# Antibody mutations against a Burkholderiales antibiotic biosynthesis monooxygenase

The binder covers a largely helical surface of an antibiotic biosynthesis monooxygenase from Burkholderiales, where charged side chains lie among aromatic and small nonpolar ones, with loops at the edges. All structures and binding effects described here are computed, and none has been measured.

Target sequence: MIIEVTTLHIHPGQNQAFEAAITQAAQSFIAPFPGCLGYSIRRCIEERSQYVIEIRWKTLEDHMEGFRKSKVFTAWRAAISEHFAQAPGTFHYECLEQYSA

Starting antibody Fv: VH: QVQLLESGGKLVKPGGSLRLSCAASGFTYDDLGDIWIRQAPGKGLEWISYIFKSGRRKIYADSLMGRFTISRDNAKNSLYLQMNSLRTEDTAVYYCARLDVRPGERAYLVDLKLHWGQGTLVTVSS VL: DIVMTQSPLSLPVTPGEPASISCRSSQSFLDNWWWSDLEWYLQKPGQSPQLLIYLISSRDSGVPDRFSGSGSGTDFTLKISRVEAEDAGVYYCMQEINFQLTFGGGTKVEIK

A model of the two together, with the target as the first chain:
Amino acid sequence: MIIEVTTLHIHPGQNQAFEAAITQAAQSFIAPFPGCLGYSIRRCIEERSQYVIEIRWKTLEDHMEGFRKSKVFTAWRAAISEHFAQAPGTFHYECLEQYSA
Amino acid sequence: QVQLLESGGKLVKPGGSLRLSCAASGFTYDDLGDIWIRQAPGKGLEWISYIFKSGRRKIYADSLMGRFTISRDNAKNSLYLQMNSLRTEDTAVYYCARLDVRPGERAYLVDLKLHWGQGTLVTVSS
Amino acid sequence: DIVMTQSPLSLPVTPGEPASISCRSSQSFLDNWWWSDLEWYLQKPGQSPQLLIYLISSRDSGVPDRFSGSGSGTDFTLKISRVEAEDAGVYYCMQEINFQLTFGGGTKVEIK
């Protein structure tokens, strides 16, 4: 399992529109995609214009060779990119440790 | 299916202005925005502008700096290109295009379709 | 500004033979991969351009599998494994970065 972490920066004043767009787009394009194990969308408390979408992929290839090379990725990007103040930053992580209380 | 028809192309003198229209008709599943592209006679394709479906964000080719303005009227399902300070180099066939998303057979399969108009000729000459 | 350099300018091909068209971008696809798309179009005489390939290597719906795209960084290639008469026309590469589009100069494929 690989975790994609994508940081998003939104134009001031577009938060509500962006939150509606990304929520709908994730349900339509991310959730049903083969290899997607789940996602979360987080709004930064300290920087209101900053968001993170965290997507769990079964393999790195499910994201990079599957999703990224599909027409679904093009639709996903187009549905939310109007709101971006700058290019998103994306990294992939392996879980080294997970603790729950 | 969405169909696009450009209009307003004609002969204009250098320094003049012209407004092109693009009427969209038929069904659009999920409109992702519109594009103007031009092609000078015997030359290649040149992108002019992109407008997102909200009409709020607009992106222009750097070479057209301040002379052209894209707009859209969602109530009329129409796209416009206002061209000012026209030059002979602006002589071209102008195409409008719309990016549409159509659901595929499964939820994760989508069919992106860029629907092109037939073009309208703008001639800038003395 | 991004510059897309396409070669050759003209490509005469015998039917049934392979064809290869090159496109070079002044800006690396990898540096902007989140925002970037690289597409190939065919324009037949008197027609609007039609999409063949998107995202470097993905064929559009209904495009025959004799068309393939490849490349990375700044260098991209469209291949036709066996050219047919209907493949004649002008081929354009196009790079999209942050919804800004740049077309190559075109390659005229002629059937001998």
């Amino acid at each position: 399992m690989i975790i994609e972490v994508t940081t998003l920066h939104i134009h001031p004043g577009q938060n509500q529109a962006f939150e509606a767009a990304i929520t709908q787009a994730a349900q339509s394009f991310i959730a049903p995609f083969p290899g997607c194990l789940g996602y979360s969308i987080r709004r930064c408390i300290e920087e209101r214009s900053q968001y993170v979408i965290e997507i769990r992929w079964k393999t790195l290839e499910d994201h990079m060779e599957g999703f990224r090379k599909s027409k679904v990725f093009t639709a996903w990007r187009a549905a939310i990119s109007e709101h971006f103040a700058q290019a998103p930053g994306t990294f992939h992580y392996e879980c080294l440790e997970q603790y729950s209380a | 299916q969405v169909q696009l028809l450009e209009s307003g192309g004609k002969l204009v003198k250098p320094g003049g202005s012209l407004r092109l229209s693009c009427a969209a008709s038929g069904f659009t599943y999920d409109d992702l925005g519109d594009i103007w592209i031009r092609q000078a006679p015997g030359k290649g394709l040149e992108w002019i502008s992109y407008i997102f479906k909200s009409g709020r964000r607009k992106i222009y080719a750097d070479s057209l700096m301040g002379r052209f303005t894209i707009s859209r009227d969602n109530a009329k399902n129409s796209l416009y290109l206002q061209m000012n300070s026209l030059r002979t180099e602006d002589t071209a066939v102008y195409y409008c295009a719309r990016l549409d998303v159509r659901p595929g057979e499964r939820a994760y399969l989508v069919d992106l379709k860029l629907h092109w108009g037939q073009g309208t000729l703008v001639t800038v000459s003395s | 500004d991004i510059v897309m350099t396409q070669s050759p300018l003209s490509l005469p091909v015998t039917p049934g033979e392979p064809a290869s068209i090159s496109c070079r971008s002044s800006q690396s696809f990898l540096d902007n991969w989140w925002w970037s798309d690289l597409e190939w179009y065919l324009q037949k005489p008197g027609q609007s351009p039609q999409l063949l390939i998107y995202l470097i290597s993905s064929r559009d719906s209904g495009v025959p599998d004799r068309f393939s795209g490849s490349g990375s960084g700044t260098d991209f290639t469209l291949k036709i494994s066996r050219v047919e008469a209907e493949d004649a026309g002008v081929y354009y590469c196009m790079q999209e970065i942050n919804f800004q589009l740049t077309f190559g100069g075109g390659t005229k494929v002629e059937i001998k």

Binder residues carry H: for the heavy chain or L: for the light chain, and target residues have no prefix. Numbering is sequential along each chain and follows no antibody scheme. Each design is built from, and compared with, the best one so far, called the incumbent.

In the starting model, CDR-H2 meets E82, CDR-H3 lies over F29, P32, P34 and the helix around K71, and CDR-L1 tryptophans spread from M64 to T90. Binder carboxylates pair with K71 and R77.

## H:S54D, L:L55F and L:E96K

The combination of H:S54D, L:L55F and L:E96K is predicted to be strongly deleterious. In the incumbent, H:S54 hydrogen-bonds to E82, L:L55 rests against R68 and K69, and L:E96 forms a salt bridge with R77. The mutant cannot be placed reliably, so its contacts are unknown. Charge repulsion is a plausible cause, since aspartate would face E82 and lysine would face R77, but the larger phenylalanine may also contribute. The starting design remains the incumbent.

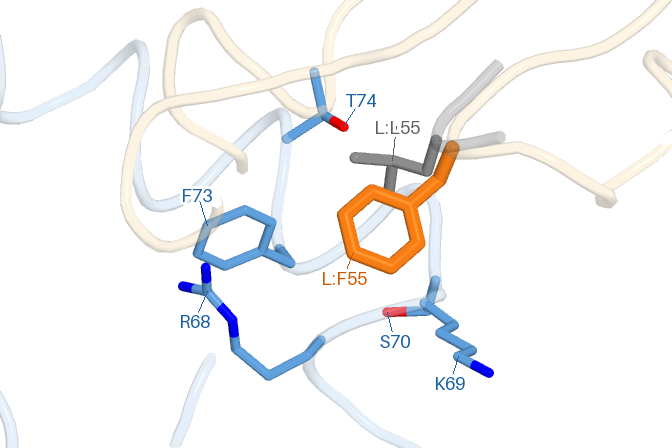
L:L55F is laid onto the earlier pose near R68, K69 and S70, with the old side chain in gray, the new one in orange and target residues in blue. Dashes in these pictures mark polar contacts in a single prediction; some don't hold up in repeat predictions, and the text doesn't count them.

## H:R57T, L:W34N and L:W35P

With H:R57T, L:W34N and L:W35P, the antibody is more likely to bind, by the model. In CDR-H2, arginine's hydrogen bonds to the backbone of S81 and E82 give way to a threonine hydrogen bond with E82. In CDR-L1, L:W34 had touched R77, F84, P88 and T90, and L:W35 had lain along F84 and Q86 to P88. Now L:N34 hydrogen-bonds to R77 and L:P35 sits against F73 and R77.

The pose shifts, and the unmutated L:W33 leaves R68 and T90, gaining contact with W76 and a backbone hydrogen bond to R77. Smaller neighbors may let this tryptophan settle better, although no mutation is tested alone. All three are carried forward.

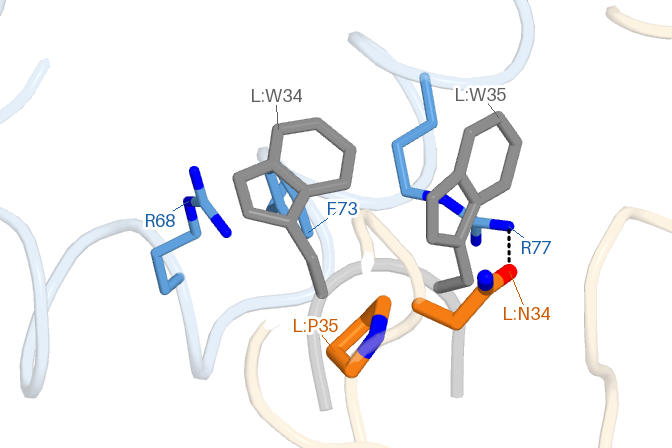
L:W34N and L:W35P are shown near R68, F73 and R77, with the old binder laid onto the new pose.

## L:W33L, L:N34S and L:Y54F

Introducing L:W33L, L:N34S and L:Y54F is predicted to be damaging. The incumbent's L:W33 nestles among F73, W76, R77, I80, F84 and P88 and hydrogen-bonds to R77 and S81. Leucine replaces all this with a backbone hydrogen bond to R68. L:S34 loses the bond to R77 and only grazes R68, while framework residue L:F54 touches K71 as the tyrosine did. The loss therefore probably arises in CDR-L1, where leucine lacks the indole's broad face and hydrogen-bond donor. The incumbent stays.

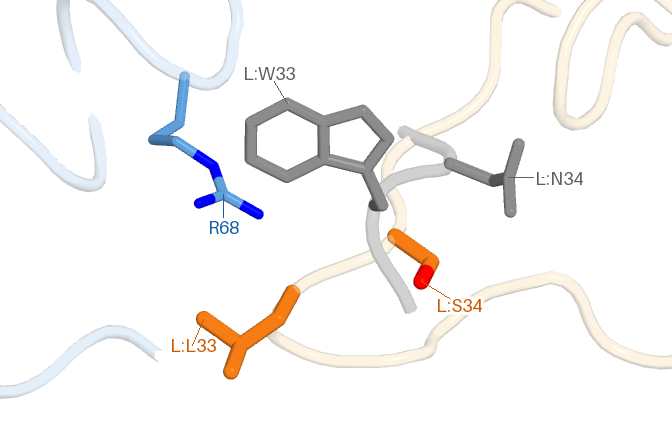
L:W33L and L:N34S appear beside R68, with the old binder laid onto the new pose.

## H:D31V and H:Y108W

The pair H:D31V and H:Y108W is predicted to be beneficial. Position H:31 in CDR-H1 has no lasting target contact with either side chain. In CDR-H3, H:Y108 lay against P32 and P34, and the tryptophan lies against F33 and P34. A larger ring plausibly suits this nonpolar loop. Salt bridges from L:D37 and L:E39 to K71 also appear, so the gain cannot be assigned to the ring alone. This design becomes the incumbent.

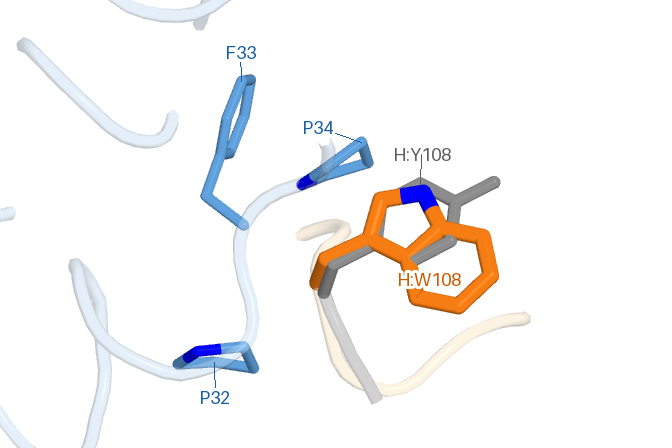
H:Y108W is shown with P32, F33 and P34.

## L:Y54I, L:L55R and L:E96K

Together, L:Y54I, L:L55R and L:E96K make the antibody much less likely to bind, by the model. They alter residues that touch K71, touch S70 and pair with R77, respectively, and no dependable pose results. The design adds positive charge opposite a surface already bearing R68, K69, K71 and R77. L:E96K is shared with the earlier design that could not be placed, which suggests a need for the acid without isolating its effect. The incumbent is retained.

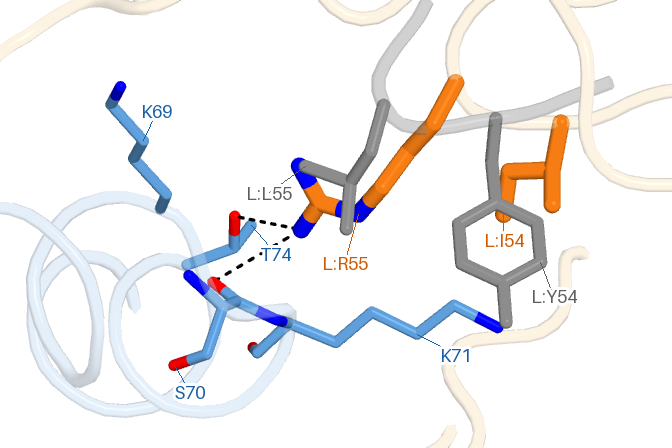
L:L55R and L:Y54I are shown near K69, S70, K71 and T74.

## H:F52L, L:N32D and L:N98M

A strongly damaging effect is predicted for H:F52L, L:N32D and L:N98M. Beforehand, H:F52 leans against E82, L:N32 makes a backbone hydrogen bond to R68, and L:N98 in CDR-L3 brushes R77. The mutant's position on the target is unresolved. Losing the aromatic support beside E82 may matter, but these modest contacts do not explain so large a drop. None of the mutations is kept.

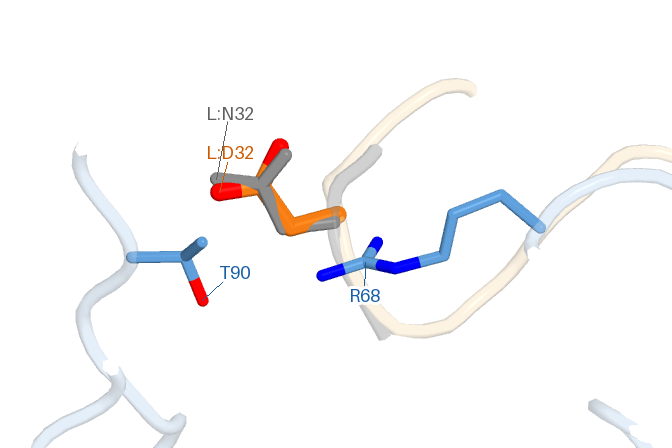
L:N32D is shown near R68 and T90.

## H:L109D, L:L30E and L:D60E

The acidic set H:L109D, L:L30E and L:D60E is predicted to be advantageous. Position H:109 only skims V72 before and after, and L:30 has no stable contact in either form. In CDR-L2, L:D60 no longer holds its starting salt bridge in the incumbent, whereas the longer L:E60 reaches K71. H:D111 also pairs with K71 again, while L:D37 and L:E39 let go.

The lysine thus exchanges partners. Better placed carboxylates or added negative charge near a basic surface could account for the gain. All three mutations enter the incumbent.

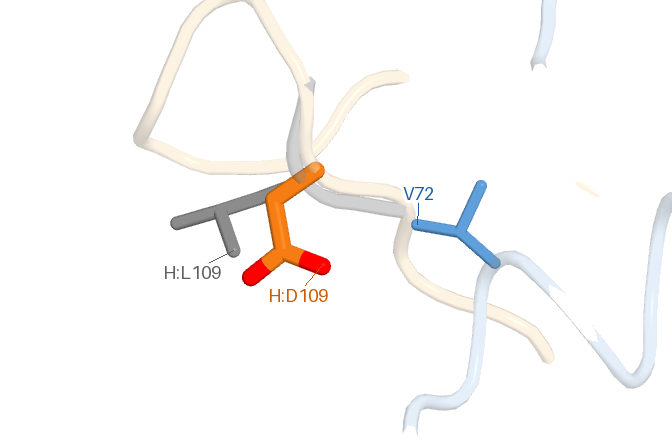
H:L109D is shown beside V72.

## H:K53A, L:D31S and L:N32L

The model finds H:K53A, L:D31S and L:N32L neutral as a group. Position H:53 makes no persistent contact either way. L:D31 scarcely reaches R68, and serine gains a backbone hydrogen bond to it. L:L32 keeps the asparagine's backbone bond to R68 and adds packing against M64, R68 and T90. Elsewhere, H:R56 reaches Q14 but L:P35 loses R77. The new peripheral contacts bring no net predicted benefit, and the incumbent is unchanged.

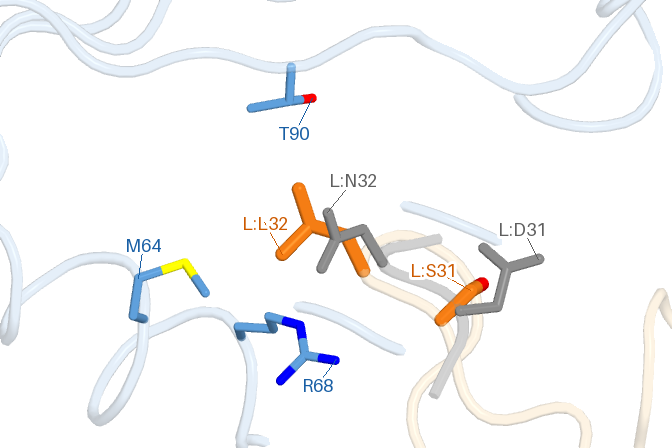
L:N32L and L:D31S are shown with M64, R68 and T90.

## H:P103L and L:D31S

Combining H:P103L with L:D31S is predicted to be deleterious. Neither proline nor leucine at H:103 holds a target contact, and L:31 loses its slight touch on R68. The H:D111 salt bridge to K71 and the L:P35 contact with R77 both disappear. Since L:D31S was tolerated in other company, the proline may help shape CDR-H3, an indirect effect that the contacts cannot confirm. The design is set aside.

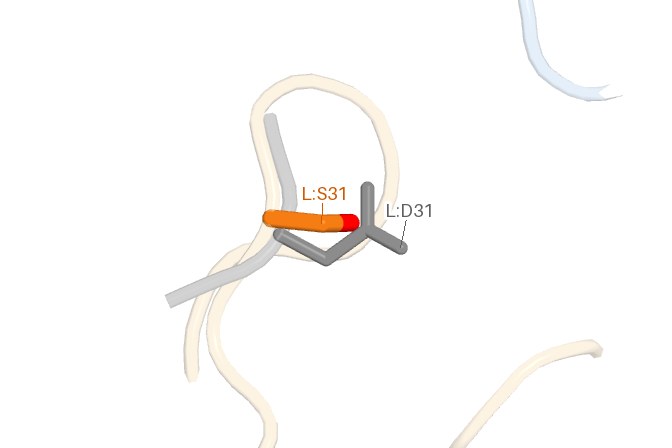
L:D31S is shown with no target residue close enough to be drawn.

## H:S54Y, L:W33G and L:P35L

The design carrying H:S54Y, L:W33G and L:P35L is far less likely to bind, by the model. Tyrosine loses the serine's hydrogen bond and hardly meets E82. Glycine vacates the tryptophan's hydrophobic site and just brushes R68. L:L35 keeps F73 but trades R77 for R68, and the L:N34 hydrogen bond to R77 is lost too. As with L:W33L, removing the indole probably undermines the seating of CDR-L1, here compounded by the change at E82. The incumbent stands.

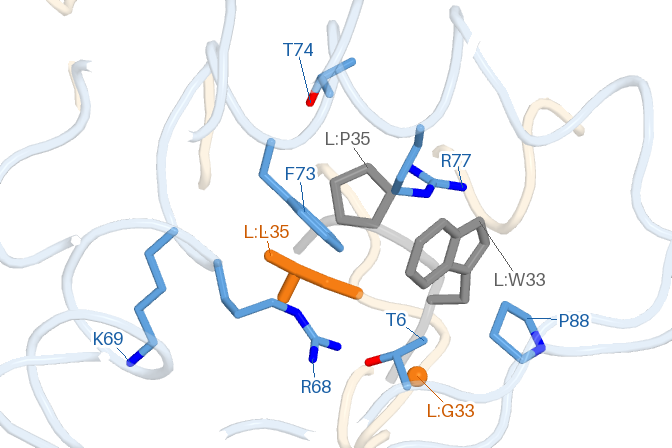
L:W33G and L:P35L are shown near R68, F73, R77 and P88.

## H:F52M, H:S54T and H:T57P

In CDR-H2, H:F52M, H:S54T and H:T57P are predicted to be severely damaging. All three original residues engage E82, the phenylalanine by packing and the serine and threonine through hydrogen bonds. The model gives no trustworthy placement for the mutant. Methionine removes the ring, threonine adds a branch, and proline removes a hydroxyl while constraining the backbone. Any of these could disturb the grip on E82, and none is carried forward.

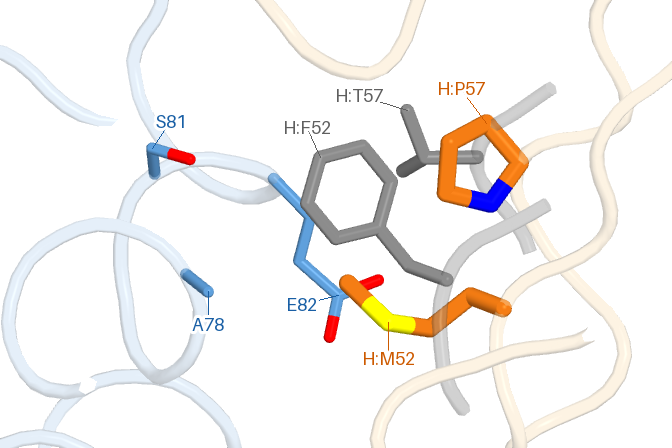
H:F52M and H:T57P are shown near A78, S81 and E82.

## H:V110E, L:N32Q and L:W33F

A deleterious result is predicted for H:V110E, L:N32Q and L:W33F. H:V110 fits against F29, K71 and V72, whereas glutamate holds no contact despite the nearby lysine, probably because this spot is largely nonpolar. L:F33 retains much of the tryptophan's site but loses F73, W76 and the hydrogen bond to S81. L:Q32 keeps the backbone bond to R68 and adds packing and a hydrogen bond at T90, apparently too little to compensate. The incumbent is kept.

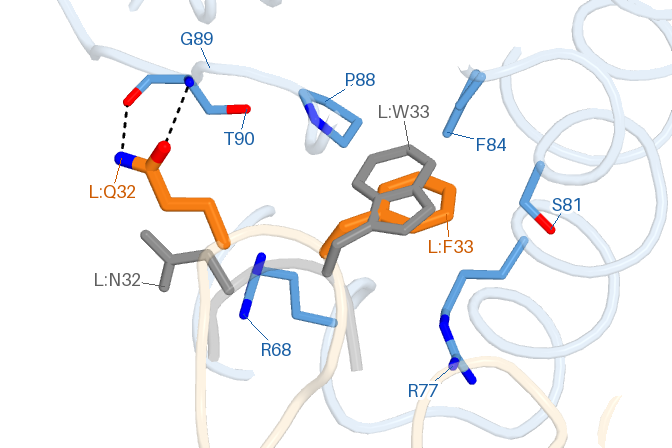
L:W33F and L:N32Q are shown with R68, R77, S81, F84, P88 and T90.

## H:L32F, H:D109H and L:F99H

With H:L32F, H:D109H and L:F99H, the model rates binding as much less likely. In the incumbent, H:L32 meets A75 and A78, H:D109 lies at the fringe of V72, and L:F99 covers R77, A78 and S81. No reliable complex emerges for the mutant. Phenylalanine may crowd the alanine face of the helix, and the more polar histidine may cover it less well than L:F99, but the causes cannot be separated. These mutations are dropped.

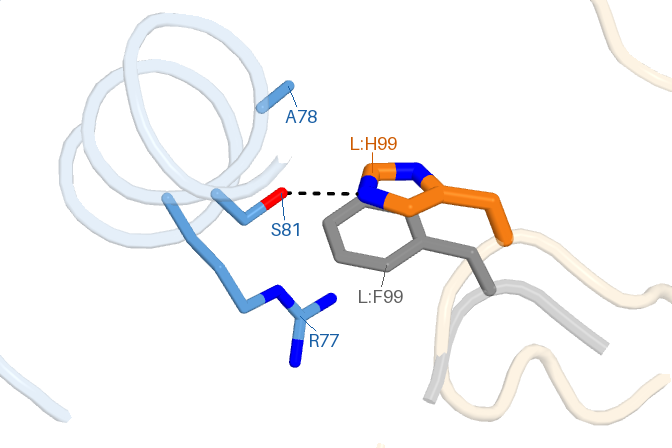
L:F99H is shown near R77, A78 and S81.

## H:A107G and L:N32L

H:A107G with L:N32L is predicted to be tolerated, with no clear gain. Glycine comes marginally into contact with P32, where alanine had no steady partner. L:L32 again keeps the backbone bond to R68 and adds packing with M64, R68 and T90. Possibly offsetting this, H:D111 loses K71, H:L112 loses A75 and L:P35 loses R77. The incumbent does not change.

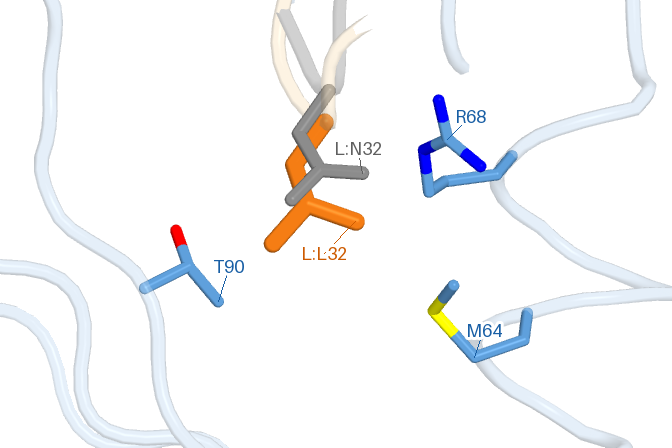
L:N32L is shown with M64, R68 and T90.

## H:V110Y and H:L112Y

The mutations H:V110Y and H:L112Y are predicted to be highly deleterious. H:Y110 keeps F29 and reaches S28 but loses the valine's contacts with K71 and V72. H:Y112 retains T74 and makes a backbone hydrogen bond to K71, yet gives up the leucine's packing with K71 and A75. The rings seem too large to sit closely against this helix. Along with the glutamate variant, this suggests that H:110 needs a compact, nonpolar side chain. The incumbent remains in place.

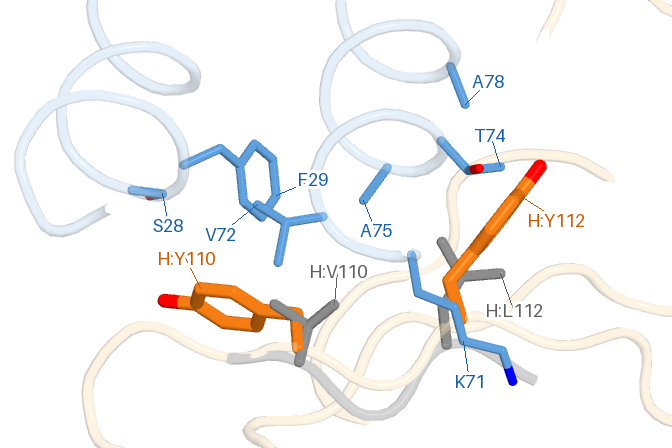
H:V110Y and H:L112Y are shown with S28, F29, K71, V72, T74 and A75.

## The final design

The best design carries H:D31V, H:R57T, H:Y108W, H:L109D, L:L30E, L:W34N, L:W35P and L:D60E. By the model, it is far more likely to bind than the starting antibody, and its interface is predicted with confidence.

Final sequences: VH: QVQLLESGGKLVKPGGSLRLSCAASGFTYDVLGDIWIRQAPGKGLEWISYIFKSGRTKIYADSLMGRFTISRDNAKNSLYLQMNSLRTEDTAVYYCARLDVRPGERAWDVDLKLHWGQGTLVTVSS VL: DIVMTQSPLSLPVTPGEPASISCRSSQSFEDNWNPSDLEWYLQKPGQSPQLLIYLISSRESGVPDRFSGSGSGTDFTLKISRVEAEDAGVYYCMQEINFQLTFGGGTKVEIK

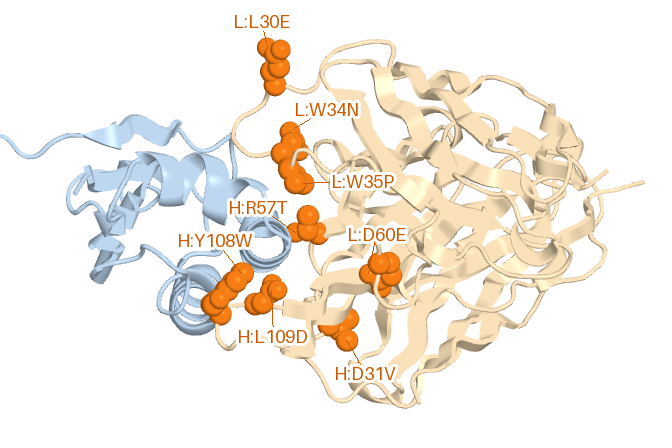
The final complex shows the target in pale blue, the binder in pale orange and side chains that differ from the start as orange spheres.

## What the predictions favor on this target

The predictions favor tryptophan at L:33, filling the site lined by F73, W76, I80, F84 and P88, with the smaller L:N34 and L:P35 alongside at R77. They favor acids opposite the basic residues, with H:D111 and L:E60 at K71 and L:E96 at R77. At E82, the preferred arrangement is the H:F52 ring with the small hydroxyl side chains of H:S54 and H:T57.

Aliphatic residues at H:32, H:110 and H:112 suit the helical face, while the aromatics H:W108 and L:F99 cover the P32 to P34 loop and the area around A78. Extra packing from L:32 toward M64 and T90 brings no evident gain.

Because the mutations come in groups, these preferences are inferences. The predictions argue against shrinking L:W33, placing positive charge opposite the basic patch, disturbing the residues around E82, and putting charge or bulk at H:110.